Biochemist: The target is D-alanine--poly(phosphoribitol) ligase subunit 2 from Alphaproteobacteria: MTNYVQWLKGWFAERAPEIKLAPEENFFEQGAIDSFGVIELIEEIEENYSIRFSNEDFQDRRFSSIKGLGELLAEKSQP

The starting antibody Fv is: VH: EVQLVESGGGLVQPGGSLRLSCAASGYSFSIYHANWVRQAPGKGLEWMGWIHSFLDETIYADSVKGRFTFSLDTSKSTAYLQMNSLRAEDTAVYYCARMRSGGLFGYWGQGTLVTVSS VL: DIQMTQSPSSLSASVGDRVTITCKASQNNNTSRAWYQQKPGKAPKALIYSTSNRFSGVPYRFSGSGSGTDFTLTISSLQPEDFATYYCQQHYGYLFTFGQGTKVEIK

In silico complex, binder last:
């Protein structure tokens, strides 16, 4: 079972070490990620986990937090 | 295979307007950002700017600022380039491109030609 | 502003030759460095990203290197299909800049 939440925590800790980001906090509102960072995150996820995001995923409220995105990724990786 | 397809190019008179489109072809994938790059005949590549849907962020190169407008319709997986007050020097093949990690333009459309001439 | 200068502007070489194209940035910003190949009438294709990484499907004869402001693209053994124009690219902040291009002609 892939632990997407743990991977995401590591990703943000490396790129925004100054920001203590709770798993349920909106990482856009906290300033933990910018436009280039979003592209890097999406491309790393799609390549590393063979997941393809849709436009609906980017509008999903869960996309904006570590916990929510982890849940979304778990759903998209199921057969 | 993921492909970007530009459309909307053609012949237009100076002072005219034209709207270009960039859409996914063959496979559904999100267009949450777009880069526009143009190439005048016999010349090199010129980056024109980019737009991002999440942060409502749009950056224009100085050469097109004020005359061109980028937009995204994420529900249609389509990016748009609205060109106004066209000049002869805007004659070029216009490409859209998807940026990848590291700032690489990994995917390009085949381009659409805009000719601005009387 | 960061400027990208490629050299040479054109070159002629034979099949099997080792070809080196140089790109110099006006400032060291230590951000993404990329190389593209463009054939007449076609869109550019990505070759190299992050200075030395080959993009998917790129033959091993293409390699990139460099540091600071000086970057190179090397084709270790030129093939007939490598006749093209090559562009370097870098990105600094939100701005992208391409070199002027290097046309490679096969003798």
């Amino acid at each position: 079972m892939t632990n997407y939440v743990q991977w995401l925590k590591g990703w943000f800790a490396e790129r925004a070490p100054e920001i203590k980001l709770a798993p349920e906090e909106n990482f856009f509102e906290q300033g933990a990620i910018d436009s280039f960072g979003v592209i890097e995150l999406i491309e790393e996820i799609e390549e590393n986990y063979s997941i393809r995001f849709s436009n609906e995923d980017f509008q999903d409220r869960r996309f904006s937090s570590i916990k929510g995105l982890g849940e979304l990724l778990a759903e998209k990786s199921q057969p | 295979e993921v492909q970007l397809v530009e459309s909307g190019g053609g012949l237009v008179q100076p002072g005219g307007s034209l709207r270009l489109s960039c859409a996914a072809s063959g496979y559904s994938f999100s267009i949450y950002h777009a880069n526009w790059v143009r190439q005048a005949p016999g010349k090199g590549l010129e980056w024109m700017g980019w737009i991002h849907s999440f942060l409502d962020e749009t950056i224009y190169a100085d050469s097109v600022k004020g005359r061109f407008t980028f937009s995204l319709d994420t529900s249609k997986s389509t990016a748009y380039l609205q060109m106004n007050s066209l000049r002869a020097e805007d004659t070029a093949v216009y490409y859209c491109a998807r940026m990848r990690s590291g700032g690489l333009f990994g995917y390009w459309g085949q381009g659409t030609l805009v000719t601005v001439s009387s | 502003d960061i400027q990208m200068t490629q050299s040479p502007s054109s070159l002629s070489a034979s099949v099997g030759d080792r070809v080196t194209i140089t790109c110099k940035a006006s400032q060291n910003n230590n951000t993404s460095r990329a190389w593209y190949q463009q054939k007449p009438g076609k869109a550019p294709k990505a070759l190299i990203y992050s200075t030395s990484n080959r993009f998917s499907g790129v033959p091993y004869r293409f390699s990139g290197s460099g540091s600071g402001t000086d970057f190179t693209l090397t084709i270790s053994s030129l093939q007939p299909e490598d006749f093209a124009t090559y562009y370097c690219q870098q990105h600094y902040g939100y701005l992208f800049t391409f070199g002027q291009g290097t046309k490679v002609e096969i003798k």

How does it sit?

Structural biologist: Mostly against target helices. All structures here are computed, and the binding changes come from how a structure predictor rates each variant's interface, not from measurement. Numbering is sequential along each chain, and binder residues carry VH or VL. CDR-H1 lies along target I39, I42, N55 and F58, while CDR-H2 covers F28, S35 and V38. CDR-H3 arginines pair with target E43 and E46, and CDR-L3 surrounds target F36.

Biochemist: The first step is VH F54N, in CDR-H2. What happens?

Structural biologist: Predicted affinity falls. The phenylalanine rests against target F28, V38, F58 and F63, and with asparagine no reliable pose emerges. A small polar group probably suits this hydrophobic patch poorly. The starting design remains our working design.

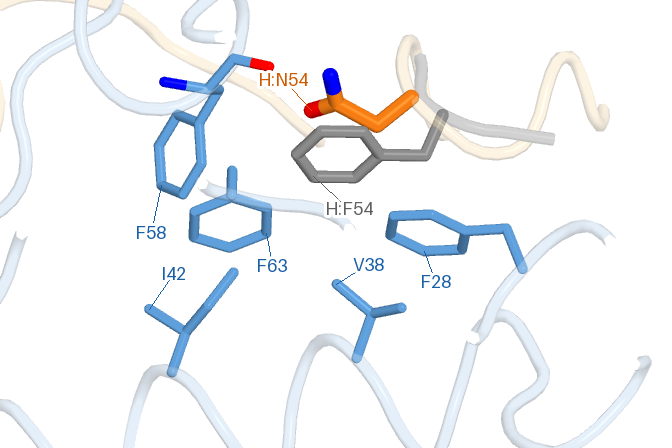
VH F54N overlaid on the earlier pose near target F28, V38, F58 and F63, with the old side chain gray, the new orange and the target blue. Throughout, dashed lines are the polar contacts of just the one model drawn; a bond that most other predictions lack is treated as absent in the text.

Biochemist: What about VH S28P, in CDR-H1?

Structural biologist: The modelled interface improves greatly, and the mutation joins the working design. Serine only grazes target R52, whereas proline lies against F58 in a shifted pose. VH F29 and S30 gain hydrogen bonds to target N55, although VH Y32 and W50 give up some packing. Proline may help by stiffening the loop while offering a nonpolar surface.

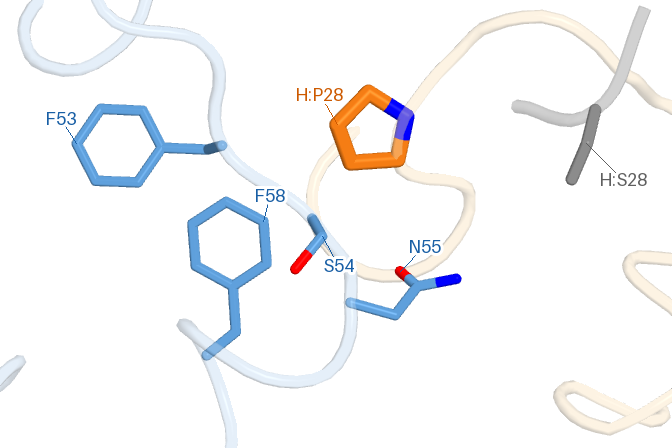
VH S28P near target N55 and F58, with the old binder overlaid on the new pose.

Biochemist: And VH S30N together with VL F96W, in CDR-L3?

Structural biologist: The pair scores below the working design and is dropped. Position 30 trades its hydrogen bonds to target N55 for simple packing, while tryptophan touches target F36 as phenylalanine does. Either mutation could be responsible.

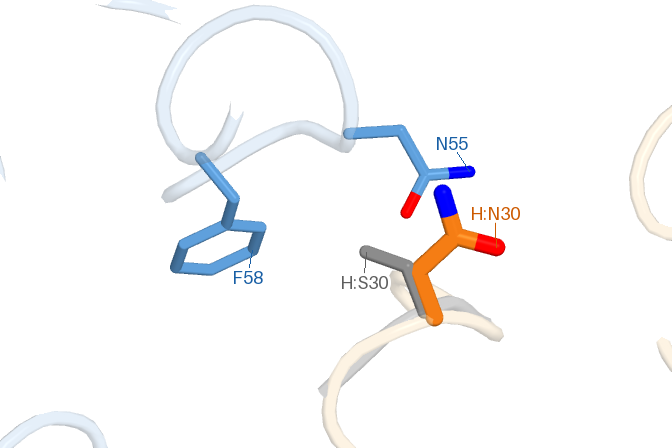
VH S30N beside target N55 and F58.

Biochemist: How does VH S30R fare?

Structural biologist: It comes out about level, so serine stays. Arginine keeps the backbone hydrogen bond to target N55 and replaces the side-chain bond with packing, which suggests that serine's hydroxyl is dispensable.

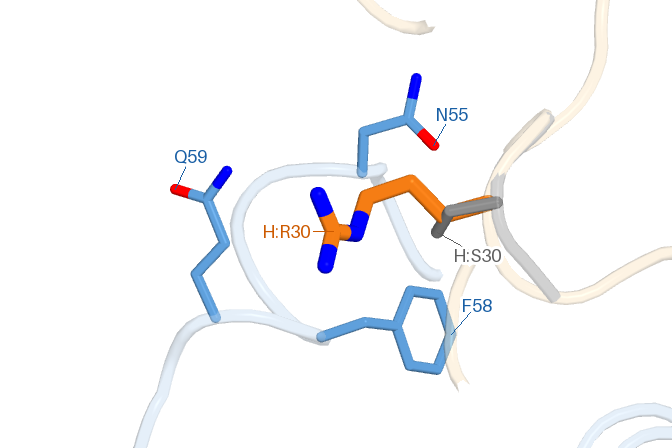
VH S30R near target N55, F58 and Q59.

Biochemist: Next is VH S101K, in CDR-H3.

Structural biologist: That comes out ahead in the prediction and is kept. Serine's side-chain hydrogen bond to target E43 goes, but lysine retains the backbone bond, lies along E40 and E43, and forms a salt bridge with E47. VH R98, R100 and G102 also gain polar contacts with these glutamates. A long, positive side chain plausibly suits so acidic a surface.

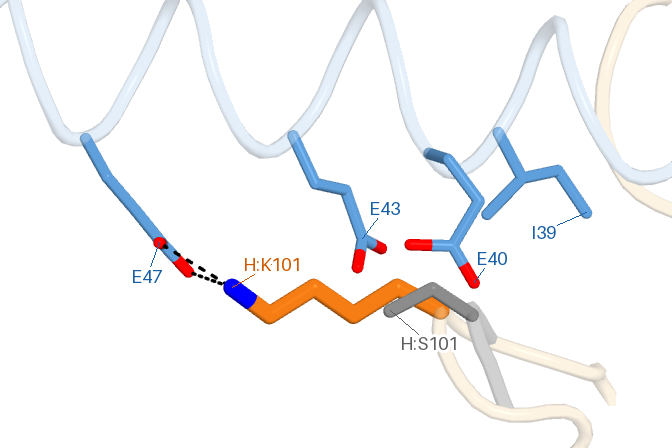
VH S101K among target E40, E43 and E47.

Biochemist: What does VL F96W do alone?

Structural biologist: Predicted affinity falls sharply, so phenylalanine stays. Both rings contact target F36, but the pose moves, and VH P28 and I31 lose target F58 while VH Y32 picks it up. The bulkier ring may push the Fv out of position, and could have contributed to the earlier pair's setback.

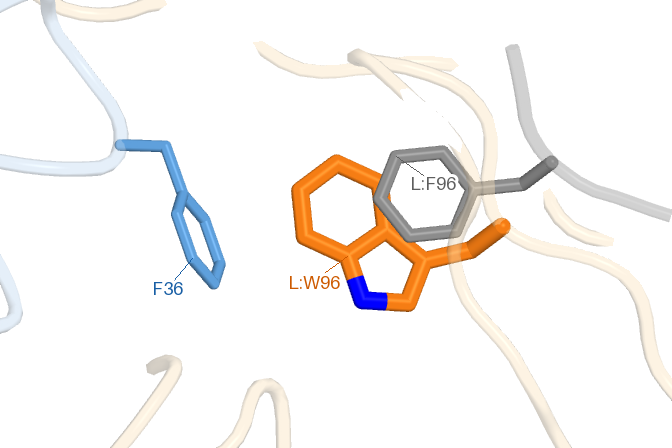
VL F96W beside target F36.

Biochemist: Back in CDR-H3, what about VH R100F?

Structural biologist: It scores far below the working design. Arginine forms salt bridges with target E43 and E47, whereas phenylalanine merely leans on E43. The pose shifts, and VH Y32 loses its hydrogen bond to target E43. We keep arginine, whose charge probably matters here.

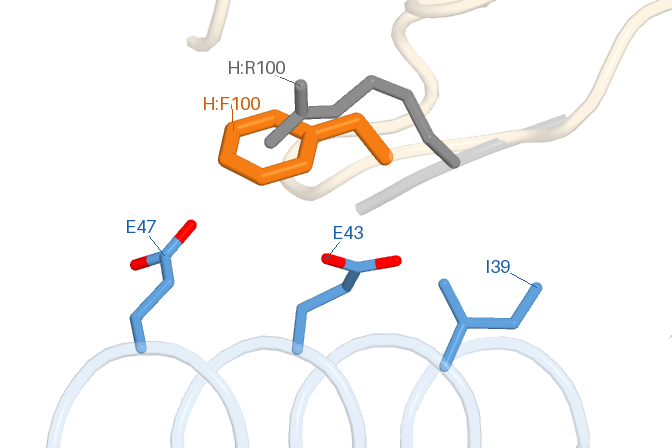
VH R100F near target I39, E43 and E47.

Biochemist: The next step combines VH I31L and VL Y94I.

Structural biologist: The modelled interface deteriorates, and neither is kept. Leucine, like isoleucine, touches target I42 and F58. The VL substitution preserves contact with target F36 but loses tyrosine's packing and hydrogen bond with D34. That is a plausible cause, though the mutations are not separated.

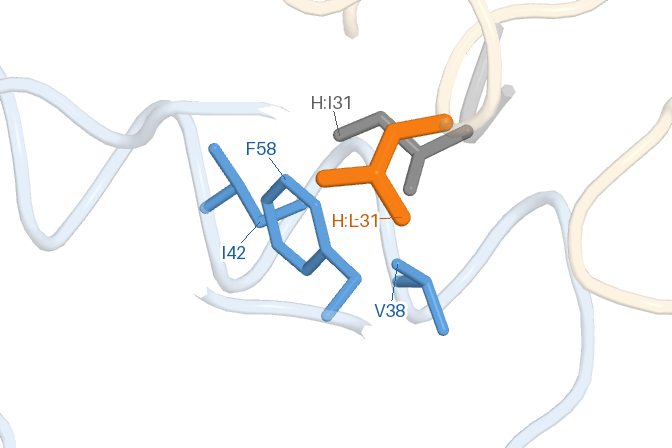
VH I31L against target V38, I42 and F58.

Biochemist: And VH M99W, in CDR-H3?

Structural biologist: It comes out far behind in the prediction and is discarded. Flexible methionine fits against target F36, while tryptophan leaves the complex without a dependable pose. There is probably too little room for a large, rigid ring.

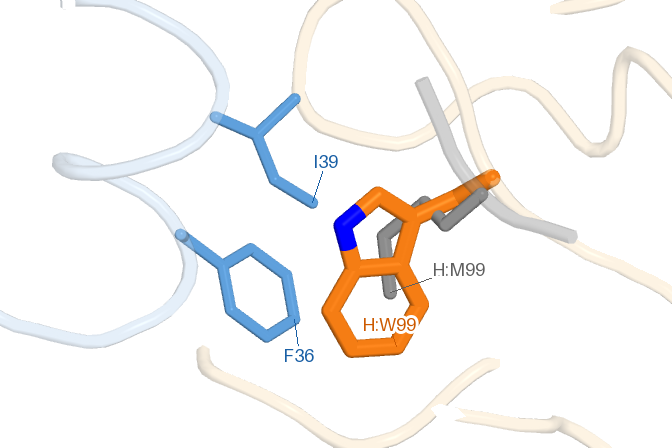
VH M99W overlaid on the earlier pose near target F36 and I39.

Biochemist: What about VH F29R with VH Y32F, both in CDR-H1?

Structural biologist: Predicted affinity falls steeply, so both are dropped. F29 only brushes target N55, while arginine forms salt bridges with E43 and E46 in a shifted pose. Position 32 loses its packing on target I39 and E43 and its hydrogen bond to E43, and VH P28 leaves target F58. Neither mutation can be blamed alone, but new salt bridges evidently guarantee nothing.

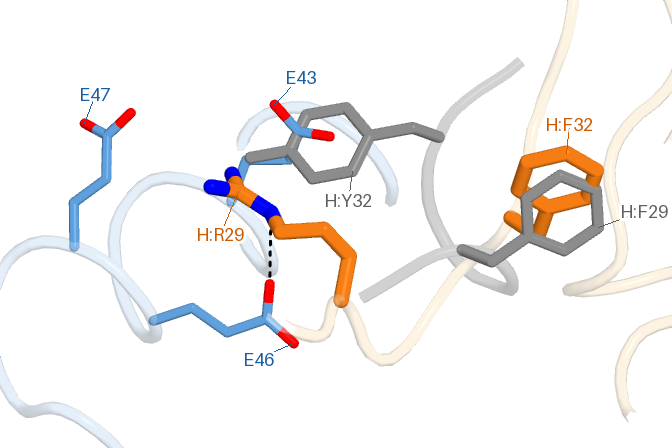
VH F29R and Y32F near target E43, E46 and E47, with the old binder overlaid on the new pose.

Biochemist: And VH F29N by itself?

Structural biologist: The modelled interface deteriorates badly, and phenylalanine stays. Asparagine makes no lasting target contact, and VH P28 and I31 both lose target F58. F29's slight contact cannot explain this, so I infer that its ring supports the loop's shape, which would also fit the arginine result.

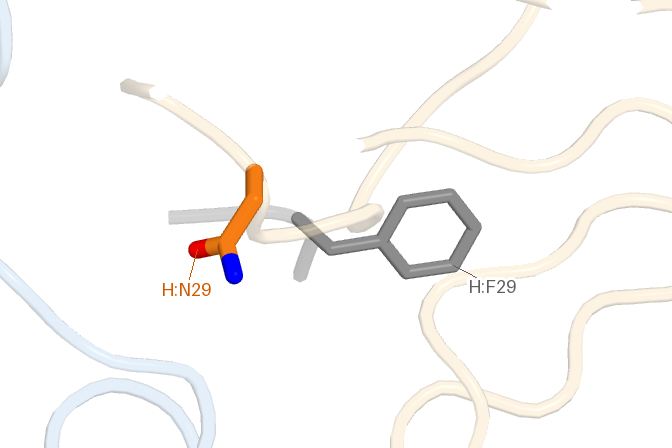
VH F29N with the old binder overlaid on the new pose, and no target residue close enough to draw.

Biochemist: How does VH Y32K do?

Structural biologist: It scores far below the working design and is set aside. Tyrosine covers target I39 and hydrogen-bonds to E43, while lysine yields no trustworthy pose. This position seems to want both ring and hydroxyl, a combination neither lysine nor phenylalanine offers.

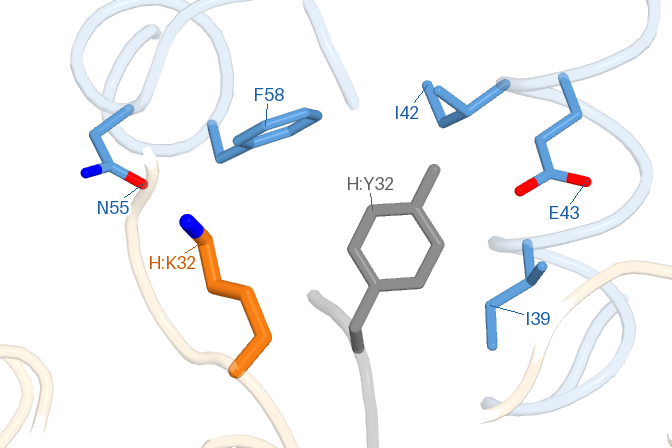
VH Y32K overlaid on the earlier pose near target I39, I42 and E43.

Biochemist: Then VH G102L, in CDR-H3?

Structural biologist: Predicted affinity falls a long way, so glycine remains. Its backbone hydrogen-bonds to target E40, and with leucine the model finds no convincing pose. A side chain may crowd this spot or prevent a turn that glycine allows.

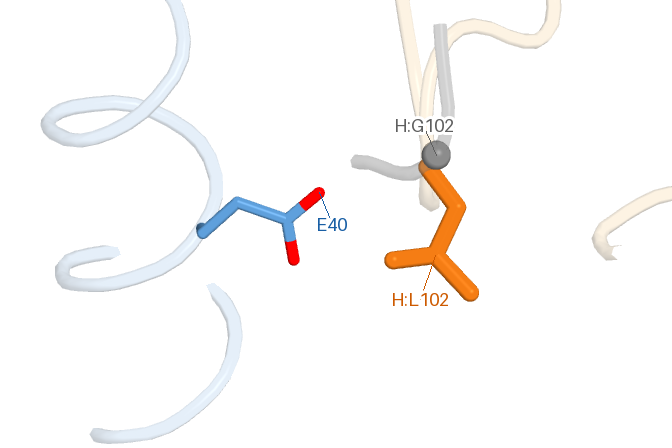
VH G102L overlaid on the earlier pose beside target E40.

Biochemist: What about VH A34I with VH L55F?

Structural biologist: The pair scores above the working design, and both are carried forward. Position 34, in CDR-H1, has no stable target contact either way. In CDR-H2, phenylalanine keeps leucine's contacts with target F28, D34 and S35 and adds V38, which VH I31 now reaches too. Fuller hydrophobic packing could explain the gain, but an indirect effect of VH I34 is also possible.

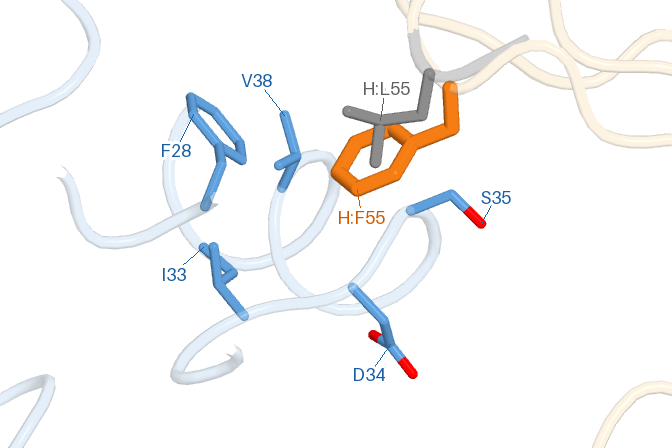
VH L55F near target F28, D34, S35 and V38.

Biochemist: And next door, VH F54V?

Structural biologist: It comes out behind in the prediction, so phenylalanine stays. The ring touches target F28 and F58, whereas valine holds no contact, and VH I31 loses target V38. Taken with the asparagine result, this suggests the position needs reach as well as hydrophobicity.

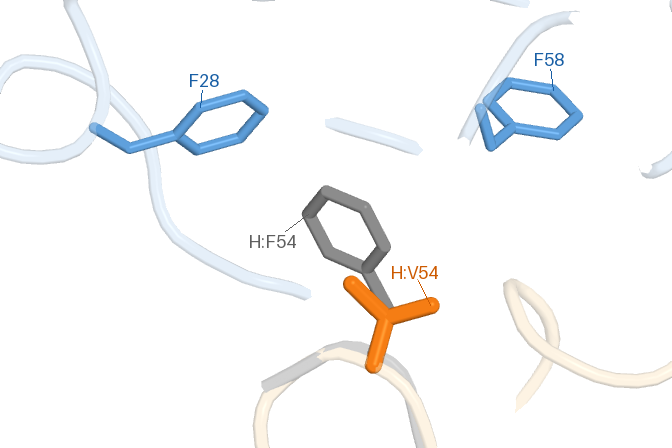
VH F54V near target F28 and F58.

Biochemist: What does VH R98V do, at the base of CDR-H3?

Structural biologist: Predicted affinity is essentially unchanged, and the working design keeps arginine. Valine gives up the salt bridge to target E43, and VH R100 loses its bridge to E47. The remaining charged contacts may be enough.

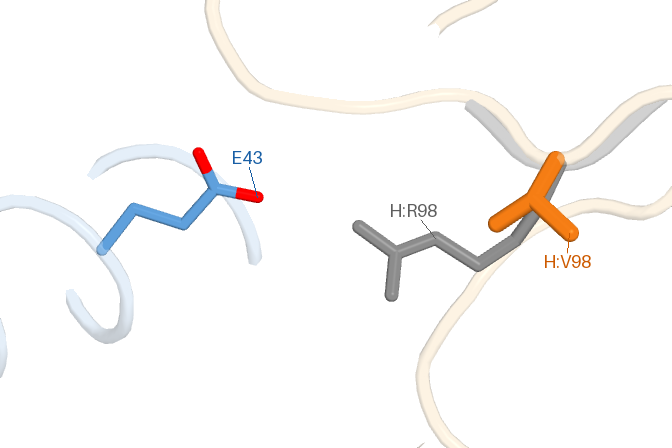
VH R98V near target E43.

Biochemist: Which design is best overall?

Structural biologist: The one carrying VH S28P, A34I, L55F and S101K. It scores far above the start, with a confidently predicted interface: VH: EVQLVESGGGLVQPGGSLRLSCAASGYPFSIYHINWVRQAPGKGLEWMGWIHSFFDETIYADSVKGRFTFSLDTSKSTAYLQMNSLRAEDTAVYYCARMRKGGLFGYWGQGTLVTVSS VL: DIQMTQSPSSLSASVGDRVTITCKASQNNNTSRAWYQQKPGKAPKALIYSTSNRFSGVPYRFSGSGSGTDFTLTISSLQPEDFATYYCQQHYGYLFTFGQGTKVEIK

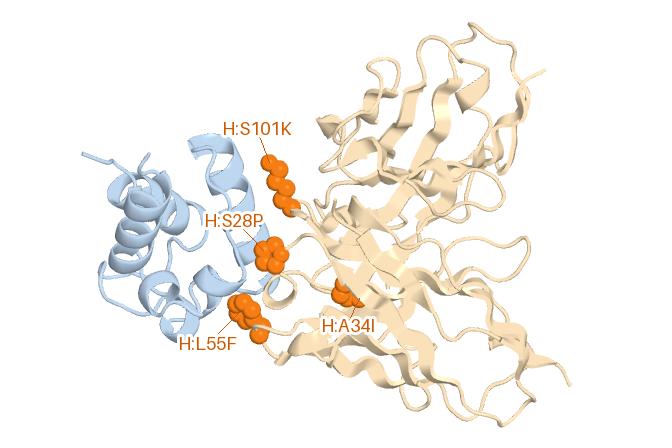
The whole final complex, with the target pale blue, the binder pale orange and side chains that differ from the start as orange spheres.

Biochemist: So what does this target want from a binder?

Structural biologist: The predictions favor nonpolar cover for target F28, V38 and F58, from proline at VH 28 and a large aromatic at VH 54. Phenylalanine at VH 55 fits too, though its gain is shared with VH I34. Target F36 is well served by VH M99, VL F96 and probably VL Y94, which also bonds to target D34. Target E40, E43 and E47 favor positive side chains at VH 100 and 101, with VH Y32 bridging target I39 and E43. VH F29 and G102 appear to preserve loop shape, while VH 30 and 98 each tolerate the single substitution tried.

The predictions argue against tryptophan at VH 99 or VL 96, small side chains at VH 54, polar ones at VH 29, lysine at VH 32, an uncharged ring at VH 100 and bulk at VH 102.